# Substitutions in a minibinder against fructose PTS transporter subunit IIB

The target was fructose PTS transporter subunit IIB from Tissierellia.

Target sequence: MNILAVTSCPLGIVCTNLAKEALEQAAKQANVNIKVETQGIFIENEITSSDIKKAKAVILTNDGPIDGKERFEGLPVIYVSCKDIIQNSLNIIKNIK

Starting binder sequence: SRIERLEERIRRAVARKKDFRSELEKVVDREIDKYLKRLKSGSLSEDELVEILEDIIEEIEDF

Predicted structure:
Amino acid sequence: MNILAVTSCPLGIVCTNLAKEALEQAAKQANVNIKVETQGIFIENEITSSDIKKAKAVILTNDGPIDGKERFEGLPVIYVSCKDIIQNSLNIIKNIK
Amino acid sequence: SRIERLEERIRRAVARKKDFRSELEKVVDREIDKYLKRLKSGSLSEDELVEILEDIIEEIEDF
């Protein structure tokens, strides 16, 4: 199973990257493939159209600006805060299955 | 230097956190390393890096 995520937060540095780390660790534990784009000071690990074709769902943070949300039209979207991801990432990943 | 003083303030801010201290340290170290490389290459100015480090401190203190 392939999932995508985009993390962002108001300042774009600490919470954005903590959420990325939490999602990657939870996905590894759940044996799920994940690609996390971070929209911090710079956009890193940008999700491509090829990634979208393979994905079952996308997780979007809801406490900061996200560029390019239109890329995910037609894909199931899960909105969560960075803080919820940091504290609860494994449950978030497991509930997508 | 201004950068060194801000890095020390960041270390102190992380040390004061009760939860997620090791995760914060890992993320902050990795991000600062990335920004220092951009400073050296010229794609980030010293003033911009100071502003970023000040934002990191504020974000940690609010976390």
């Amino acid at each position: 199973m392939n999932i995508l995520a985009v993390t962002s937060c108001p300042l774009g540095i600490v919470c954005t990257n903590l959420a990325k780390e939490a999602l990657e660790q939870a996905a590894k534990q759940a044996n799920v493939n994940i690609k996390v784009e971070t929209q911090g000071i710079f956009i890193e690990n940008e999700i491509t159209s090829s990634d979208i074709k393979k994905a079952k769902a996308v997780i979007l943070t809801n406490d900061g600006p996200i560029d390019g949300k239109e890329r995910f039209e037609g894909l199931p979207v899960i909105y969560v805060s960075c803080k919820d991801i940091i504290q609860n990432s494994l449950n978030i990943i497991k509930n997508i299955k | 230097s201004r950068i060194e003083r801000l890095e020390e303030r960041i270390r102190r801010a992380v040390a004061r956190k009760k939860d997620f201290r090791s995760e914060l340290e890992k993320v902050v170290d990795r991000e600062i390393d990335k920004y220092l490389k951009r400073l050296k290459s010229g794609s980030l100015s010293e003033d911009e890096l100071v502003e970023i480090l000040e934002d990191i401190i504020e974000e940690i203190e609010d976390f």

All structures and binding outcomes here were predicted by computation, and none was measured.

## Leu24Glu

Leu24Glu ranked worse than the starting design, its parent. In the binder's second helix, Leu24 had packed against target Leu18. Glutamate kept that contact but put a charge beside a hydrocarbon side chain, probably a poor match. The salt bridge from binder Lys26 to target Glu21 also disappeared.

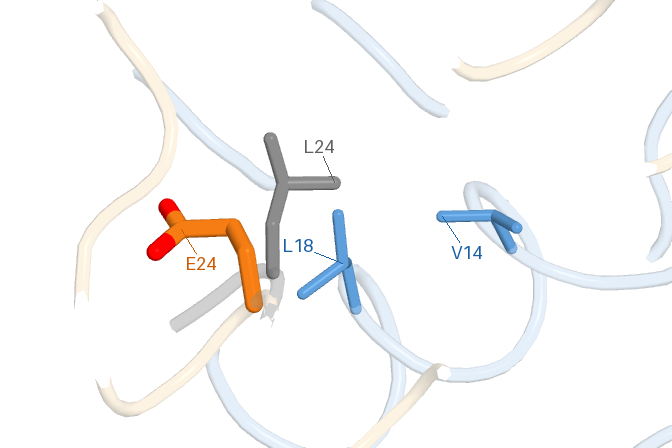
Leu24Glu near target Val14 and Leu18, with the old side chain gray, the new one orange and target residues blue. These views use one predicted model apiece and draw its polar contacts as dashes; only those that persist from model to model count as bonds in the text.

## Leu24Tyr

Predicted affinity fell with Leu24Tyr. The ring reached target Val14 as well as Leu18, but binder Phe63 lost its hold on Leu18, suggesting that the extra bulk displaced a neighbor.

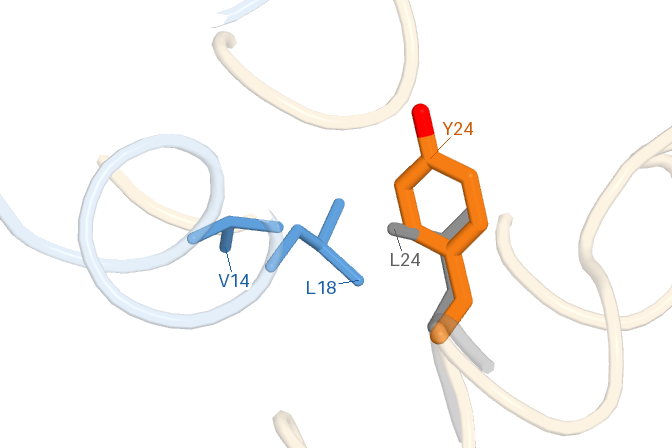
Leu24Tyr beside target Val14 and Leu18.

## Glu31Leu

The Glu31Leu mutant was expected to be a stronger binder and became the parent. In helix 2, Glu31 had rested on target Asn17, close to the like charge of target Glu44. Leucine packed against target Ile13 and Val14 instead, plausibly replacing repulsion with hydrophobic contact.

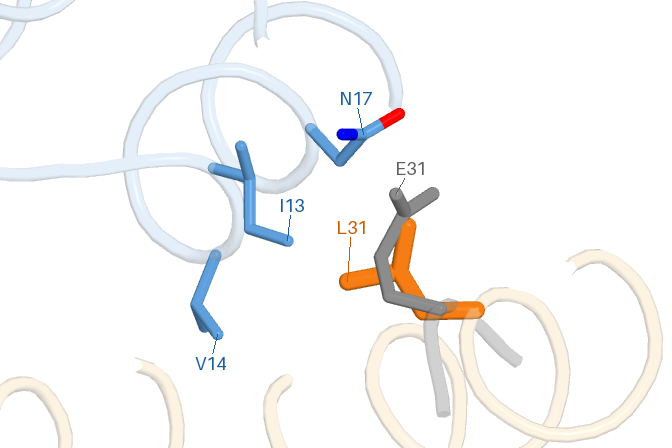
Glu31Leu with target Ile13, Val14 and Asn17.

## Lys34His

Lys34His ranked far worse than the parent. The lysine, in helix 2, had both packed against target Glu44 and formed a salt bridge with it. Histidine only grazed Glu44 and Phe42 of that target loop, perhaps because its shorter, stiffer side chain could not lie along the surface.

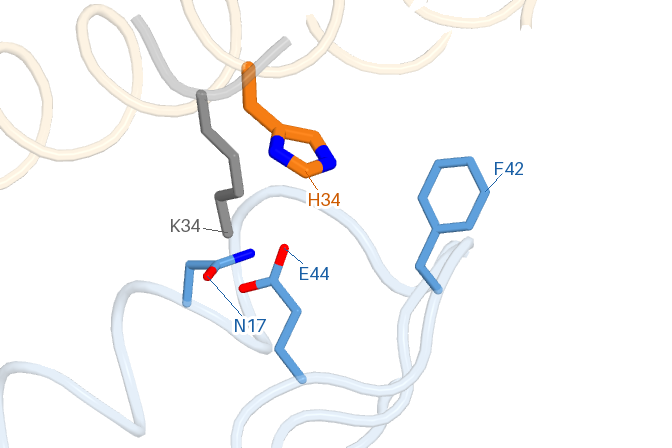
Lys34His with target Asn17, Phe42 and Glu44.

## Leu24Trp

With Leu24Trp, predicted affinity fell sharply. Tryptophan touched target Val14 and Leu18, but binder Phe20 left target Ile86 and binder Tyr35 left target Phe42. As with tyrosine, a large ring seemed to be accommodated at a cost elsewhere.

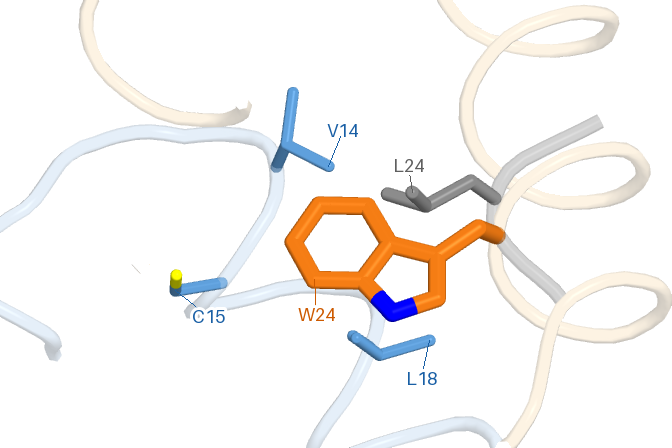
Leu24Trp near target Val14, Cys15 and Leu18.

## Ile56Leu

Ile56Leu was expected to be a much weaker binder. From helix 3, isoleucine had packed against target Ile13 and Val14. Leucine kept only Ile13, and binder Leu31 also lost Val14. Because these side chains are isomers, the position of the branch probably mattered.

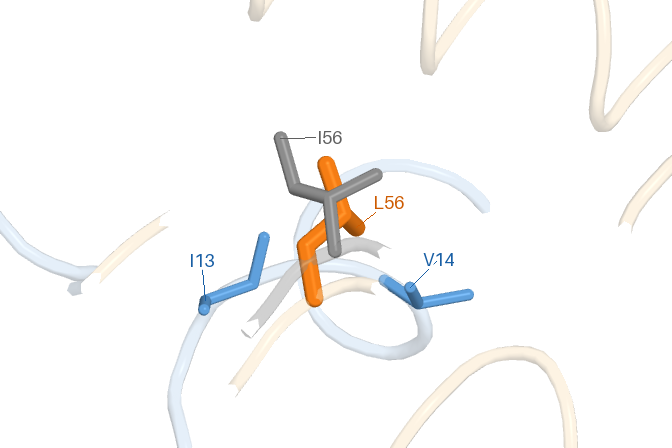
Ile56Leu beside target Ile13 and Val14.

## Glu4Met + Lys34Met

Glu4Met + Lys34Met ranked better, and both substitutions were carried forward. Position 4, in helix 1, had no lasting target contact before or after. Met34 gave up the salt bridge to target Glu44 but still packed against it, so a long, flexible chain apparently sufficed without a charge. Neither substitution was tested alone, leaving the source of the gain uncertain.

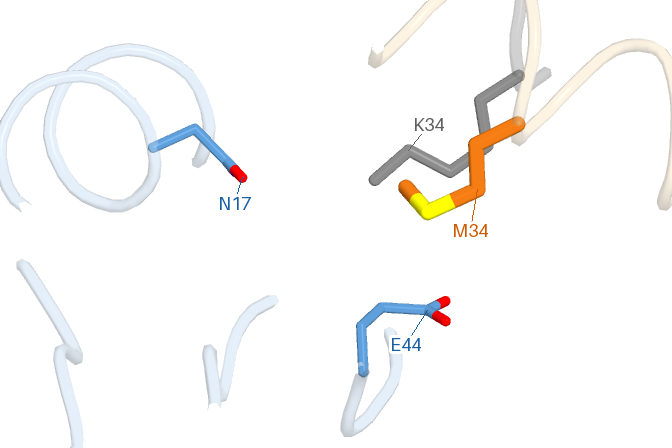
Lys34Met with target Asn17 and Glu44.

## Arg30Lys + Leu31Val

Predicted affinity fell for Arg30Lys + Leu31Val. In helix 2, Arg30 had formed salt bridges to target Glu21 and Glu24, whereas lysine reached only Glu21. The shorter Val31 kept target Asn17 but lost Ile13 and Val14. Either loss of reach could have been responsible.

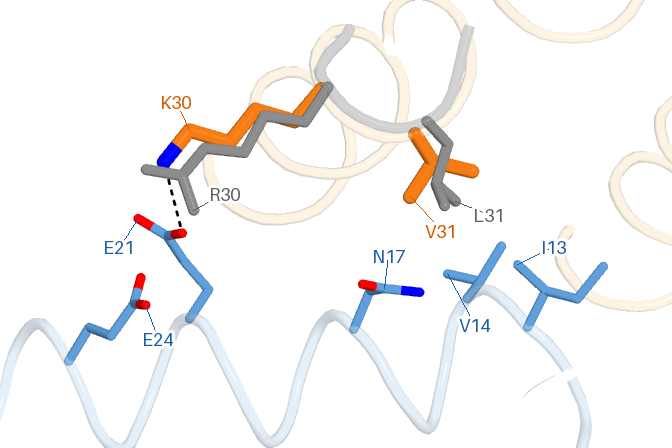
Arg30Lys + Leu31Val with target Ile13, Val14, Asn17, Glu21 and Glu24.

## Lys26Glu + Tyr35Ser

Lys26Glu + Tyr35Ser ranked far worse, and the mutant could not be placed reliably on the target. In the parent's second helix, Lys26 had paired with target Glu21 and Tyr35 had packed against target Phe42. Reversing the charge and removing the ring could each have hurt.

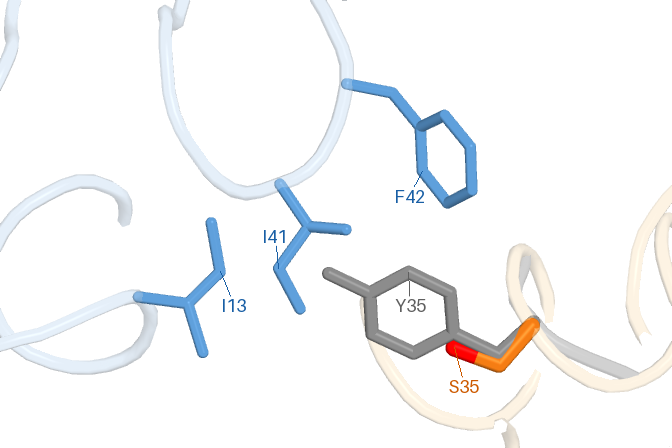
Tyr35Ser, overlaid on the parent's pose, with target Ile13, Ile41 and Phe42.

## Met34Lys + Leu44Ile

A much weaker binder was expected from Met34Lys + Leu44Ile. Lysine restored the salt bridge to target Glu44. In a binder loop, however, Leu44 had packed against target Phe42, which isoleucine scarcely reached. The regained charge pair did not rescue the mutant, although the separate effects remained unknown.

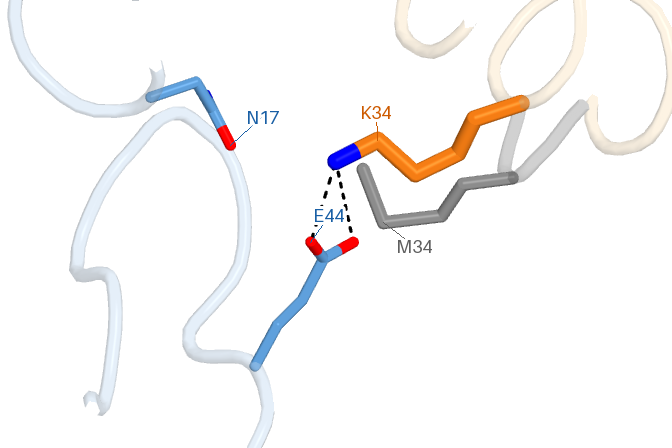
Met34Lys with target Asn17 and Glu44.

## Lys26Gly + Arg38Trp

Lys26Gly + Arg38Trp caused a large fall in predicted affinity. Glycine gave up the packing and salt bridge with target Glu21. Further along helix 2, Trp38 kept arginine's contact with target Phe42 but lost its salt bridge to target Glu44. Both lost charge pairs may have contributed, as may glycine's tendency to destabilize helices.

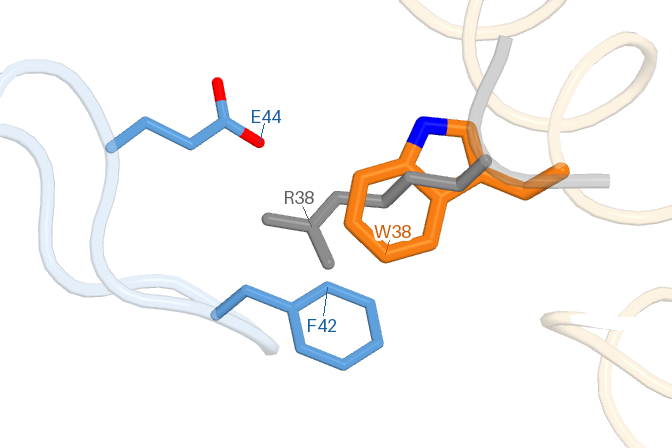
Arg38Trp beside target Phe42 and Glu44.

## Leu24Asn + Met34Gln

The Leu24Asn + Met34Gln mutant ranked far below the parent. Asn24 still touched target Leu18, but offered a polar amide to a nonpolar surface. Gln34 made no stable target contact where methionine had packed against Glu44. Either change could have loosened the fit of helix 2.

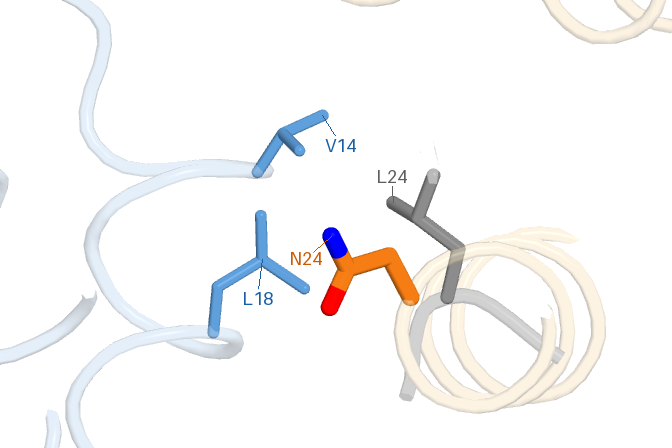
Leu24Asn near target Val14 and Leu18.

## Ile56Met

Ile56Met was expected to be a weaker binder. Methionine retained contact with target Ile13 and Val14, yet binder Val27 and Leu31 both lost Val14. Together with the leucine mutant, this suggested that isoleucine's shape helped the surrounding side chains settle against the target.

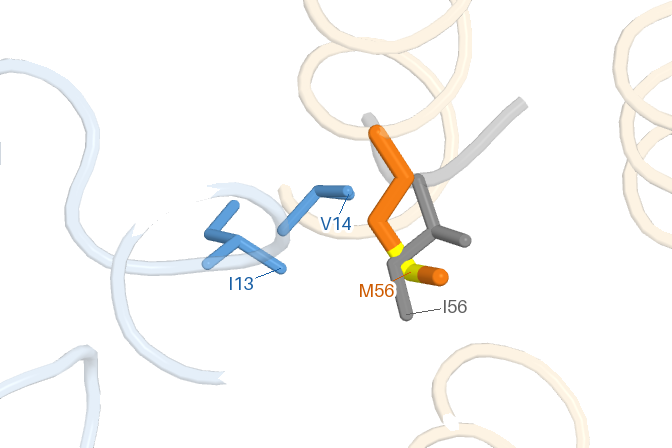
Ile56Met beside target Ile13 and Val14.

## Lys26Arg

Lys26Arg left predicted affinity essentially unchanged, and the parent was retained. Arginine reproduced lysine's packing and salt bridge with target Glu21, while binder Arg30 traded its own bridge to Glu21 for a hydrogen bond to target Asn17. Either positive side chain appeared to serve at position 26.

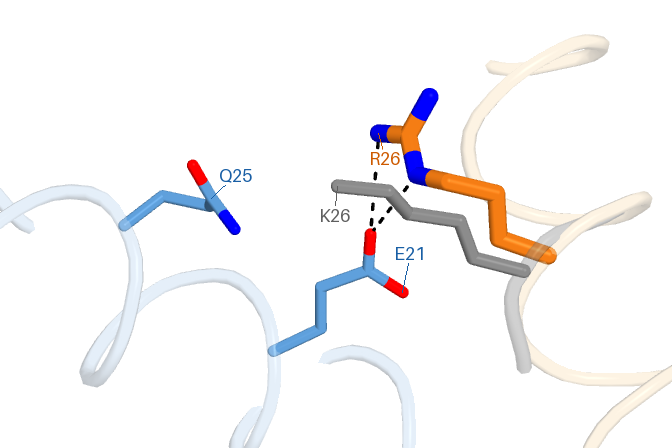
Lys26Arg with target Glu21 and Gln25.

## Leu44Asn + Glu59Arg

Leu44Asn + Glu59Arg ranked far worse and yielded no dependable model of the complex. In helix 3 of the parent, Glu59 had hydrogen-bonded to the backbone of target Ile13, Val14 and Cys15. Backbone NH groups at the start of a helix suit a carboxylate, and arginine would be a poor replacement. Asn44 also removed the leucine that had met target Phe42, so the cause was not isolated.

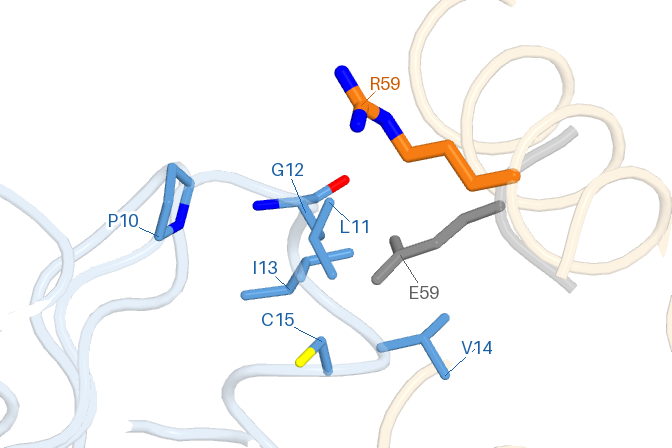
Glu59Arg, overlaid on the parent's pose, with target Pro10 through Cys15.

## Leu24Met + Ser43Glu

Predicted affinity rose with Leu24Met + Ser43Glu, which became the parent. Met24 packed against target Leu18 as leucine had, remaining nonpolar without a bulky ring. In the binder loop, Glu43 only brushed target Phe42, like the serine before it. The contacts did not explain the gain or assign it to either substitution.

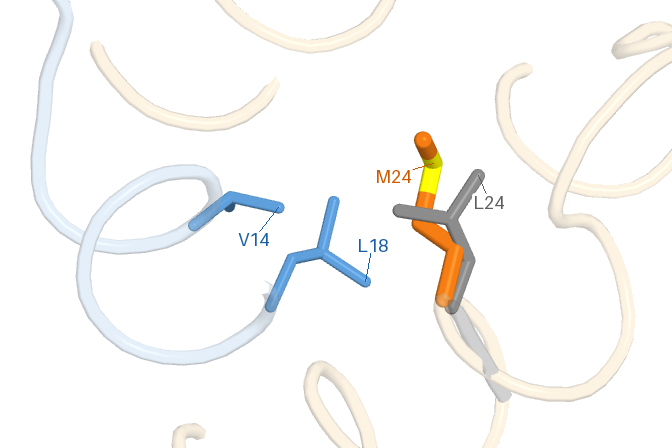
Leu24Met near target Val14 and Leu18.

## Ile56Trp + Glu59His

Ile56Trp + Glu59His was expected to be a much weaker binder. Trp56 still touched target Ile13 and Val14. His59 packed against target Leu11 and hydrogen-bonded to its backbone, but lost glutamate's bonds to the backbone of Ile13 through Cys15. That loss was a plausible cause, as was the altered shape at position 56.

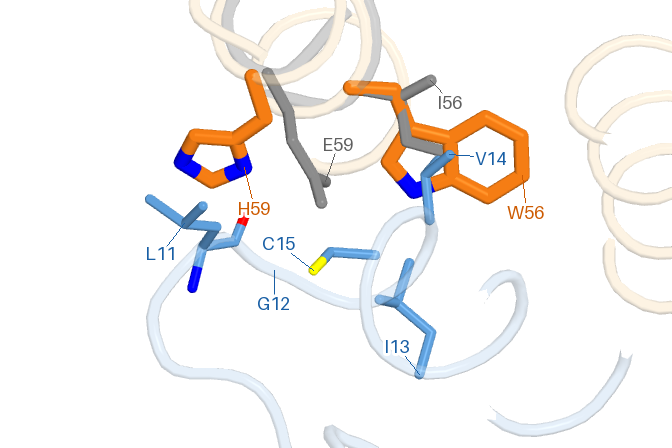
Ile56Trp + Glu59His with target Leu11 through Cys15.

## The final design and the target's preferences

The best design carried Glu4Met, Leu24Met, Glu31Leu, Lys34Met and Ser43Glu. It ranked far better than the start, and its interface was predicted with confidence.

Final binder sequence: SRIMRLEERIRRAVARKKDFRSEMEKVVDRLIDMYLKRLKSGELSEDELVEILEDIIEEIEDF

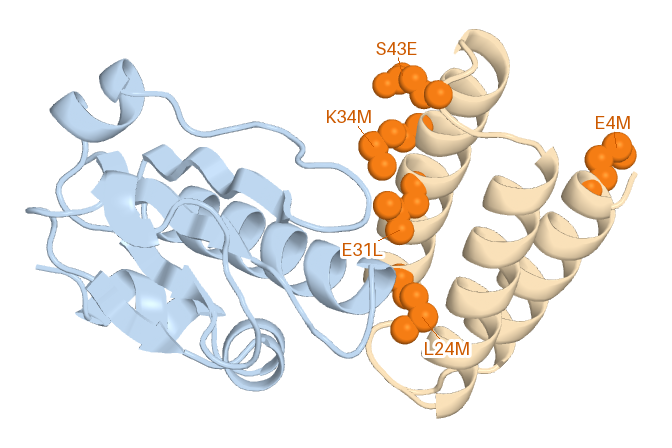
The final complex, with the target pale blue, the binder pale orange and side chains that differ from the start shown as orange spheres.

The predictions favored closely fitted nonpolar side chains over target Ile13, Val14 and Leu18: leucine at binder position 31, isoleucine at 56 and methionine or leucine at 24, supported by Val27 and Phe63. They also favored keeping binder Glu59 against the target backbone at residues 13 to 15, although it was only ever replaced alongside another residue.

Around this center, the better-ranked designs faced target Glu21 with lysine or arginine at binder position 26 and arginine at 30. They covered target Phe42 with binder Tyr35, Arg38 and Leu44, and met target Glu44 with Arg38 and a long, flexible residue at 34, where methionine served without a salt bridge. Much of this evidence also came from paired substitutions.

The predictions argued against aromatic or polar residues at binder position 24, an acid at 31, histidine at 34, and even conservative replacements for Ile56.